The target is ribulose-phosphate 3-epimerase from the Parcubacteria group.

Target sequence: MEIIPAIMPKSIHDLEAQVRRVEKLVNTVQIDVMDGVFVPSADWPYLSDESEQVFNDMVEGNFLFRHIGDVQFEIDLMVANPSLHAPDWALAGAHRIIFHVESLEDGGAIFDELPKDGLKEIGLALNPDTPSEAVVPFIHKIDFIQCMGIAKIGYQGQPFDERVIDKLKDFRRQFPELVLSVDGGVSLETAPRLVGAGANRLVSGSAIWESDDILGTIKQLQRI

Starting minibinder: RRRRERRRRRRRRLRESIKIYARMMRKLMRILKKLKGLLDDDDDGEDGRYRRDVYRYRIRFILEYMAALEDRIREYERELR

The predicted pose of the binder on its target:
Amino acid sequence: MEIIPAIMPKSIHDLEAQVRRVEKLVNTVQIDVMDGVFVPSADWPYLSDESEQVFNDMVEGNFLFRHIGDVQFEIDLMVANPSLHAPDWALAGAHRIIFHVESLEDGGAIFDELPKDGLKEIGLALNPDTPSEAVVPFIHKIDFIQCMGIAKIGYQGQPFDERVIDKLKDFRRQFPELVLSVDGGVSLETAPRLVGAGANRLVSGSAIWESDDILGTIKQLQRI
Amino acid sequence: RRRRERRRRRRRRLRESIKIYARMMRKLMRILKKLKGLLDDDDDGEDGRYRRDVYRYRIRFILEYMAALEDRIREYERELR
Repeated sequence: MEIIPAIMPKSIHDLEAQVRRVEKLVNTVQIDVMDGVFVPSADWPYLSDESEQVFNDMVEGNFLFRHIGDVQFEIDLMVANPSLHAPDWALAGAHRIIFHVESLEDGGAIFDELPKDGLKEIGLALNPDTPSEAVVPFIHKIDFIQCMGIAKIGYQGQPFDERVIDKLKDFRRQFPELVLSVDGGVSLETAPRLVGAGANRLVSGSAIWESDDILGTIKQLQRI
Repeated sequence: RRRRERRRRRRRRLRESIKIYARMMRKLMRILKKLKGLLDDDDDGEDGRYRRDVYRYRIRFILEYMAALEDRIREYERELR
């Protein structure tokens, strides 16, 4: 099972520190990017002018994600106007960019416009109460679906939303080869049910970072 | 009347999109100019070769994205005529 630790960085230094703790066990980490507009929380790089300057240097090629650690970076764009931000993350060296269907204001035009050169995957996320039909028109333009397993995104420690289980089963039934990721509510308790429902990737935050044994928890999740 | 109001809202949205794409085009042009300058200034060491390869990937990305934005602008301008 592919396990992706989720990070809500306070700074570039904070991101580096968390990556260093897990990079020997995982191939990919997810950065939960929040702008304080689409969700009430905000994190790096949208916290201050200083934090944005480091990100602007990355966009311009002076410092890249590959210099942070020996992992690939998956960007969960919880921002308003994600089409304005996504190219910057691709230029900074991200491997995967995830758009939330609830944030799309351009009817999915970004999926036709954004070059794939250097960027490996585009993902599309949906909340538990968003019907699967909302993403079906885009399936042929994206590489994977991220099903949110919590109702209140942008916060850690939210309760698992059972609706994600049937959503995974429905996607797997309709699209047998679709790559399915789950973010929110992922733990040692919920993971077996998520895998059994058809998940290929599990994105986990608090269950990993708040555990007594971070590396041990990752290894246990990977064996499911 | 509802048909006219929907057409006016659509036309307003298209004009706003063109403005946004034009602003994005200007930003991409600035980054492109900087990357081309970095290619000219780097030395031939192993670090320099690696950096030049990264800059070339980015230049290609920017050129492809600008072409897609230009096509979108032309499409919207045709609809507004």

All structures and effects on binding described here are computed predictions, not measurements.

What happens if the starting binder, our template until something betters it, takes Lys27 to Arg and Glu64 to Ile? Lys27, in the first helix, forms a salt bridge with the target's Asp88. Glu64, in the second, rests on the target's Pro115 near the like charge of Asp117. Predicted binding is greatly reduced. The mutant has no reliable bound arrangement, so either substitution could be responsible.

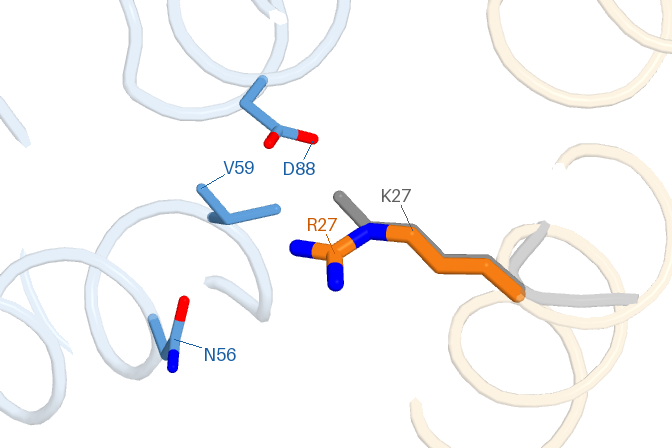
Lys27 to Arg near the target's Val59 and Asp88, with the old side chain gray, the new one orange and target residues blue. Only one of the repeated predictions is pictured each time, with dashes for its possible hydrogen bonds; the discussion ignores those that don't recur across predictions.

How does the first helix take Met24 to Tyr and Lys34 to Tyr? Met24 lies against the target's Leu84, while Lys34 leans on the target's Glu60 and pairs with its charge. This mutant is expected to reduce affinity sharply. Its placement is uncertain, but the loss of a charge pair and the stiffness of the rings are both plausible costs.

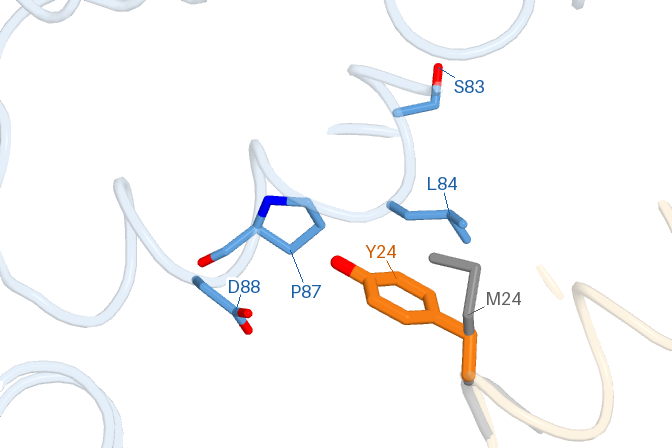
Met24 to Tyr beside the target's Leu84, Pro87 and Asp88.

What about Ile20 to Met, Glu64 to Asp and Tyr65 to Thr together? Ile20 grazes the target's Leu84, Glu64 meets its Pro115, and Tyr65 spreads across its Pro87, Glu113 and Pro115. Predicted binding is much reduced, and no dependable complex emerges. Threonine probably cannot cover the surface that the ring did, though the other substitutions may also matter.

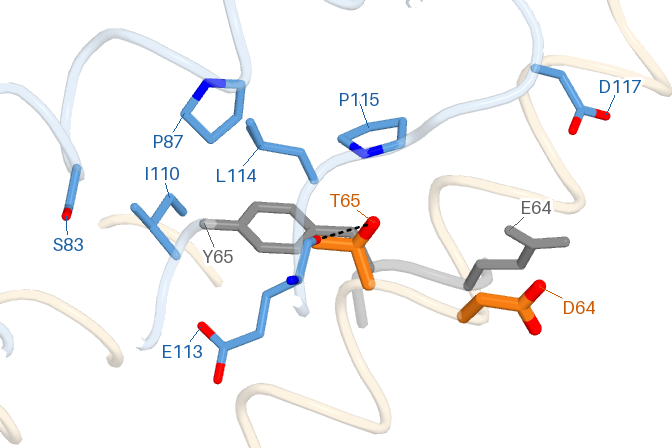
Tyr65 to Thr and Glu64 to Asp near the target's Pro87, Glu113, Pro115 and Asp117.

What does Lys27 to Tyr do by itself? The lysine is the binder's partner for the target's Asp88. The substitution is expected to reduce affinity severely, and the binder's position becomes uncertain. Tyrosine cannot form the salt bridge, but the arginine mutant kept the charge and also fared badly, so lysine's slim, flexible shape may count too.

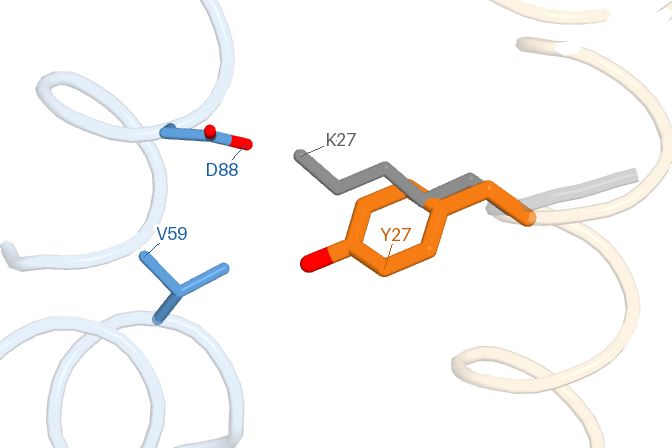
Lys27 to Tyr beside the target's Val59 and Asp88.

Suppose we combine Lys27 to Asp, Tyr50 to Ser and Glu64 to Asp? Lys27 pairs with the target's Asp88, Tyr50 lies against and hydrogen-bonds to its Arg66, and Glu64 touches its Pro115. Again predicted binding is greatly reduced, with no convincing placement. Asp27 would face a like charge and Ser50 would give up a ring, but their effects cannot be separated from that of Asp64.

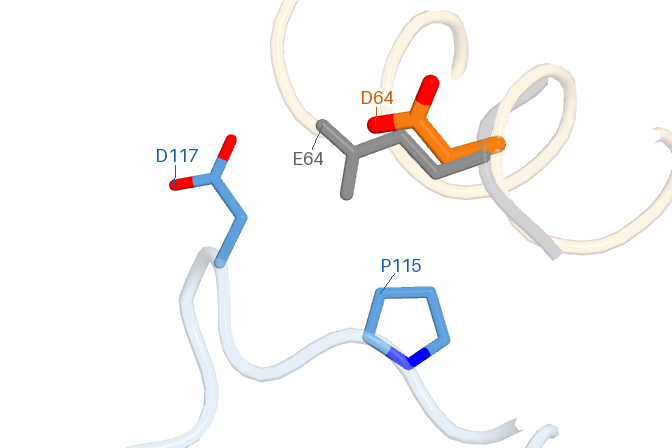
Glu64 to Asp near the target's Pro115 and Asp117.

What follows from Tyr21 to Ile with Arg23 to Tyr? Tyr21 packs against the target's Glu113 and hydrogen-bonds to it, whereas Arg23 has no consistent partner on the target. Predicted binding is reduced. The new Tyr23 reaches the target's Leu84, but Ile21 only brushes Glu113, suggesting that the added packing does not repay what is lost at position 21.

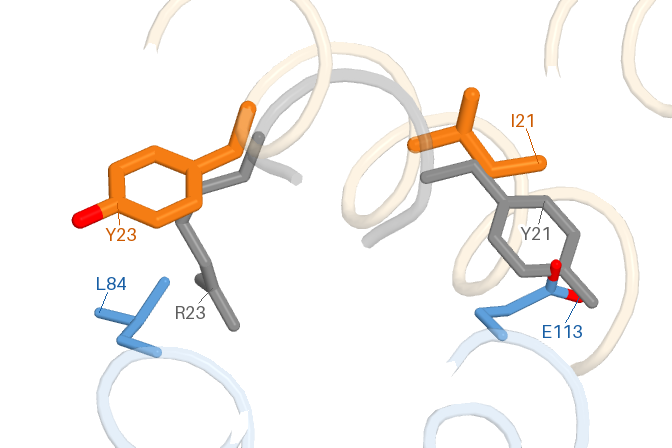
Tyr21 to Ile and Arg23 to Tyr with the target's Leu84 and Glu113.

What is the effect of Arg58 to Ile alone? This second-helix arginine packs against the target's Leu91 and hydrogen-bonds to the backbone of the target's Met58 and Leu91. The substitution is expected to reduce affinity greatly, and the mutant finds no trustworthy position. Isoleucine can pack against a leucine but cannot donate side-chain hydrogen bonds, so the site seems to need a long side chain with a positive tip.

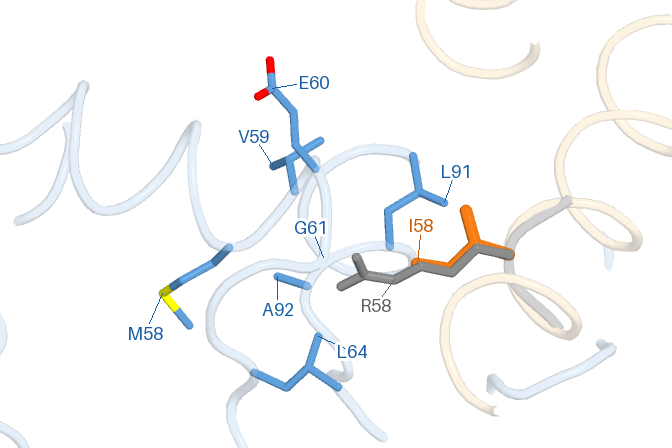
Arg58 to Ile among the target's Met58, Val59, Gly61 and Leu91.

How do Lys34 to Gln, Leu35 to Val and Tyr65 to Phe fare? Lys34 forms a salt bridge with the target's Glu60, which Leu35 just skims, and Tyr65 covers the target's Pro87, Glu113 and Pro115. Predicted binding is heavily reduced. No firm arrangement remains to inspect, so the missing charge, the smaller side chain and the missing hydroxyl all stay suspect.

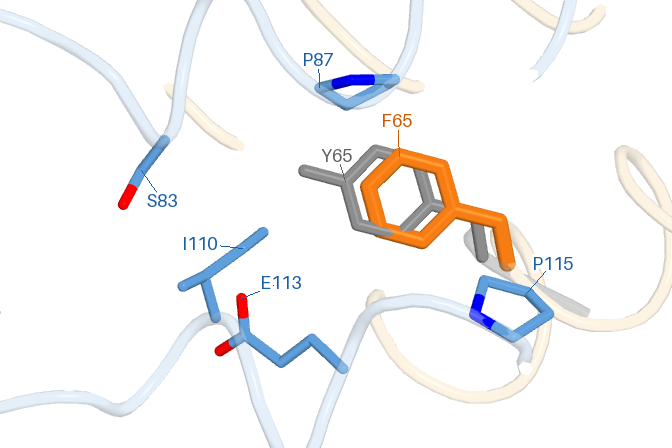
Tyr65 to Phe near the target's Pro87, Ile110, Glu113 and Pro115.

And Tyr65 to Arg with Ala68 to Val? Both template residues lie against the target's Glu113, and Tyr65 also meets its Pro87 and Pro115. The pair is expected to reduce affinity substantially, leaving the binding mode unresolved. Arginine might seem to suit a glutamate, but it may match the prolines poorly, and valine may crowd a spot where alanine fits.

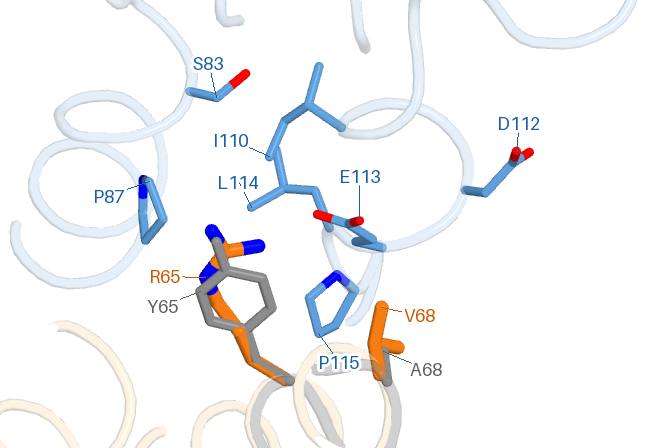
Tyr65 to Arg and Ala68 to Val near the target's Pro87, Glu113 and Pro115.

Where do Tyr21 to Phe and Glu64 to Asn lead? Tyr21 offers its hydroxyl to the target's Glu113, and Glu64 sits on the target's Pro115, close to Asp117. Predicted binding is far weaker, and the complex is poorly defined. Phenylalanine, like isoleucine earlier, cannot supply that hydrogen bond, and asparagine may be too short to pack as glutamate does.

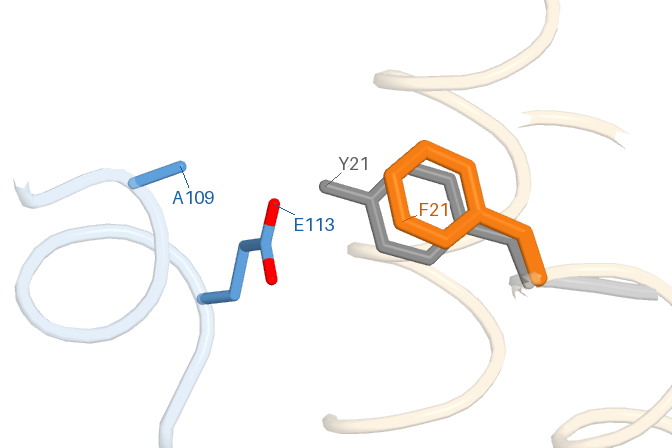
Tyr21 to Phe beside the target's Ala109 and Glu113.

What comes of Arg51 to Lys, Tyr55 to Phe and Tyr57 to Trp, all in the second helix? Arg51 makes no lasting contact with the target, while Tyr55 and Tyr57 only graze its Gly61 and Asp117, respectively. Predicted binding is improved, and this mutant becomes the template. Trp57 packs against the target's Leu91, Asp117 and Gly118, while Lys51 and Phe55 add no contacts, and the binder's Arg58 loses its bond to the target's Met58 backbone. The larger ring is a likely source of the gain, although it is not tested alone.

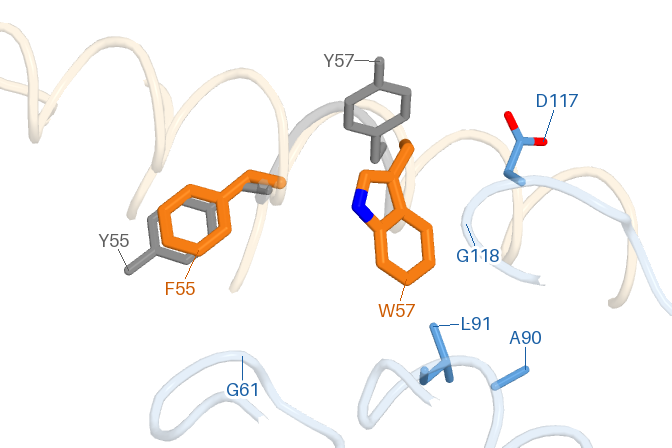
Tyr57 to Trp and Tyr55 to Phe with the target's Gly61, Leu91, Asp117 and Gly118.

How does this template respond to Arg58 to Glu and Phe61 to Tyr? Arg58 packs against the target's Leu91 and bonds to its backbone, and Phe61 nestles among the target's Pro87, Ala90, Leu91, Leu114 and Pro115. Predicted binding is drastically reduced, with no credible docked structure. Glutamate cannot donate hydrogen bonds to backbone carbonyls, and a hydroxyl may be unwelcome in so nonpolar a patch.

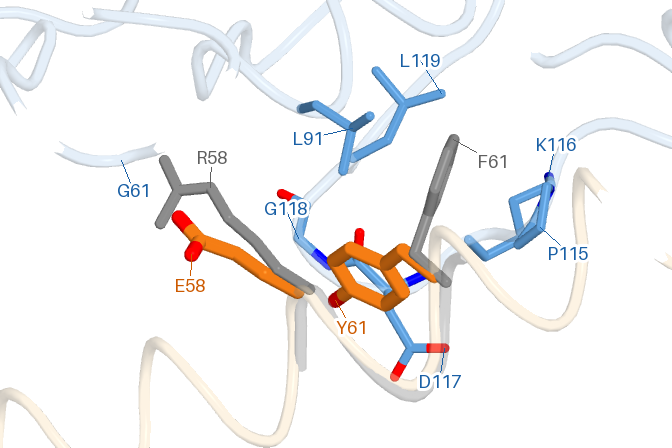
Phe61 to Tyr and Arg58 to Glu near the target's Gly61, Leu91, Pro115 and Asp117.

What does Glu64 to Gln do with no other substitution? The glutamate still rests on the target's Pro115, near the negative Asp117. This change is expected to enhance affinity, and it is carried into the template. Gln64 keeps the proline contact, and the binder's Arg30 gains a salt bridge to the target's Glu60. Removing the repulsion while preserving length is the likely explanation. Ile and Asn also remove the charge, but they are shorter and came with other substitutions.

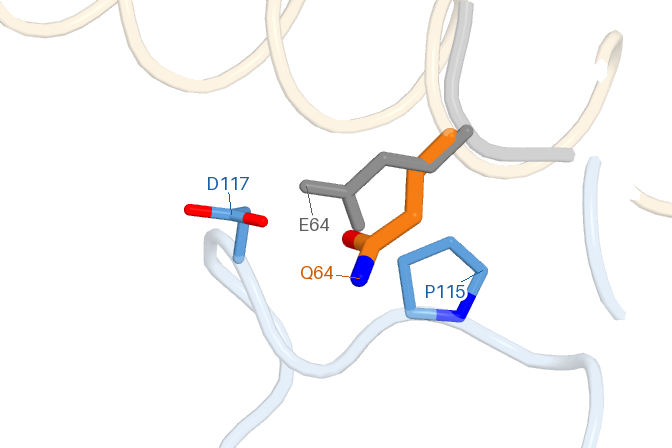
Glu64 to Gln beside the target's Pro115 and Asp117.

What should we expect from Ile20 to Thr with Tyr65 to Leu? Ile20 now packs against the target's Leu84, and Tyr65 against its Pro87, Glu113 and Pro115. Predicted binding is greatly reduced. Both new residues keep the same partners, so the contacts do not explain the loss, though smaller side chains may fit them less snugly.

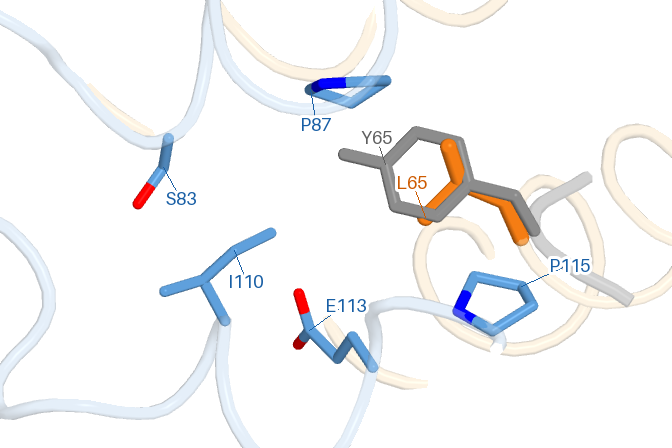
Tyr65 to Leu near the target's Pro87, Ile110, Glu113 and Pro115.

What about Lys36 to Gln with Arg58 to Lys? Lys36 has no regular contact with the target, while Arg58 lies on the target's Leu91 and hydrogen-bonds to the backbone of its Val59, Glu60 and Leu91. Predicted binding is improved, and both substitutions join the template. Gln36 stays clear of the target, but Lys58 keeps the packing and bonds to the backbone of Met58, Val59, Gly61 and Leu91. Elsewhere, the binder's Tyr50 gains packing and a hydrogen bond with the target's His67, Lys34 gains packing on Glu60, and Phe61 loses touch with Leu114. Lysine's compact charged tip may suit the backbone carbonyls better, though a contribution from Gln36 cannot be excluded.

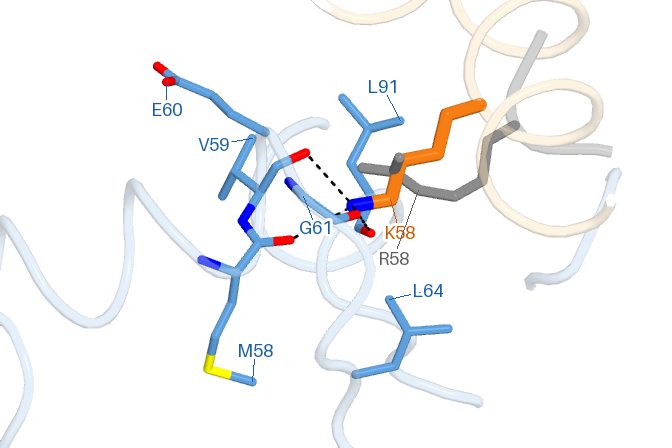
Arg58 to Lys among the target's Met58, Val59, Gly61 and Leu91.

This mutant is the best design overall, with a confidently modelled interface and predicted binding far better than at the start. It carries Gln36, Lys51, Phe55, Trp57, Lys58 and Gln64.

Final sequence: RRRRERRRRRRRRLRESIKIYARMMRKLMRILKKLQGLLDDDDDGEDGRYKRDVFRWKIRFILQYMAALEDRIREYERELR

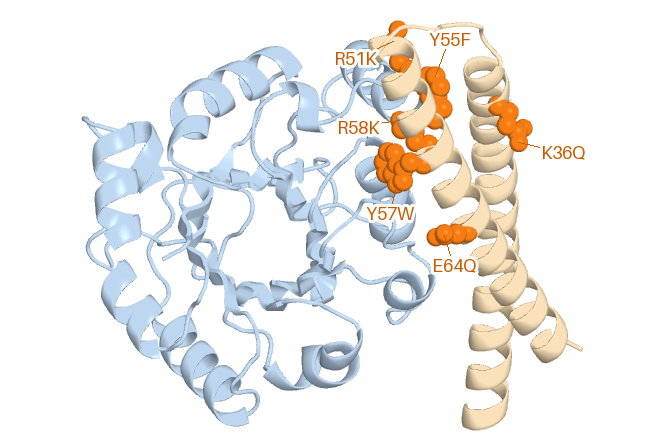
The whole final complex, with the target pale blue, the binder pale orange and side chains that differ from the start as orange spheres.

What, then, does this target want from a binder? The predictions favor aromatic rings along the second helix: Trp57 against the target's Leu91 and its Asp117–Gly118 loop, Phe61 among Pro87, Ala90, Leu91 and Pro115, and Tyr65 across Pro87, Glu113 and Pro115. They favor a long, positive hydrogen-bond donor at binder position 58, with lysine in the best design, and a neutral glutamine at 64. Around this core, the binder's Ile20 and Met24 cover the target's Leu84, and Tyr50 meets its His67. Positive side chains answer the target's acids: Lys27 with Asp88, Arg30 and Lys34 with Glu60, Arg60 with Asp117, and Arg72 with Glu113.

The clearest things to avoid, on these predictions, are tyrosine at 27, isoleucine at 58 and a negative charge at 64, each tested alone. Replacing Tyr21, Lys34 or Tyr65 also looks unfavorable, though that evidence comes only from mutants with several substitutions.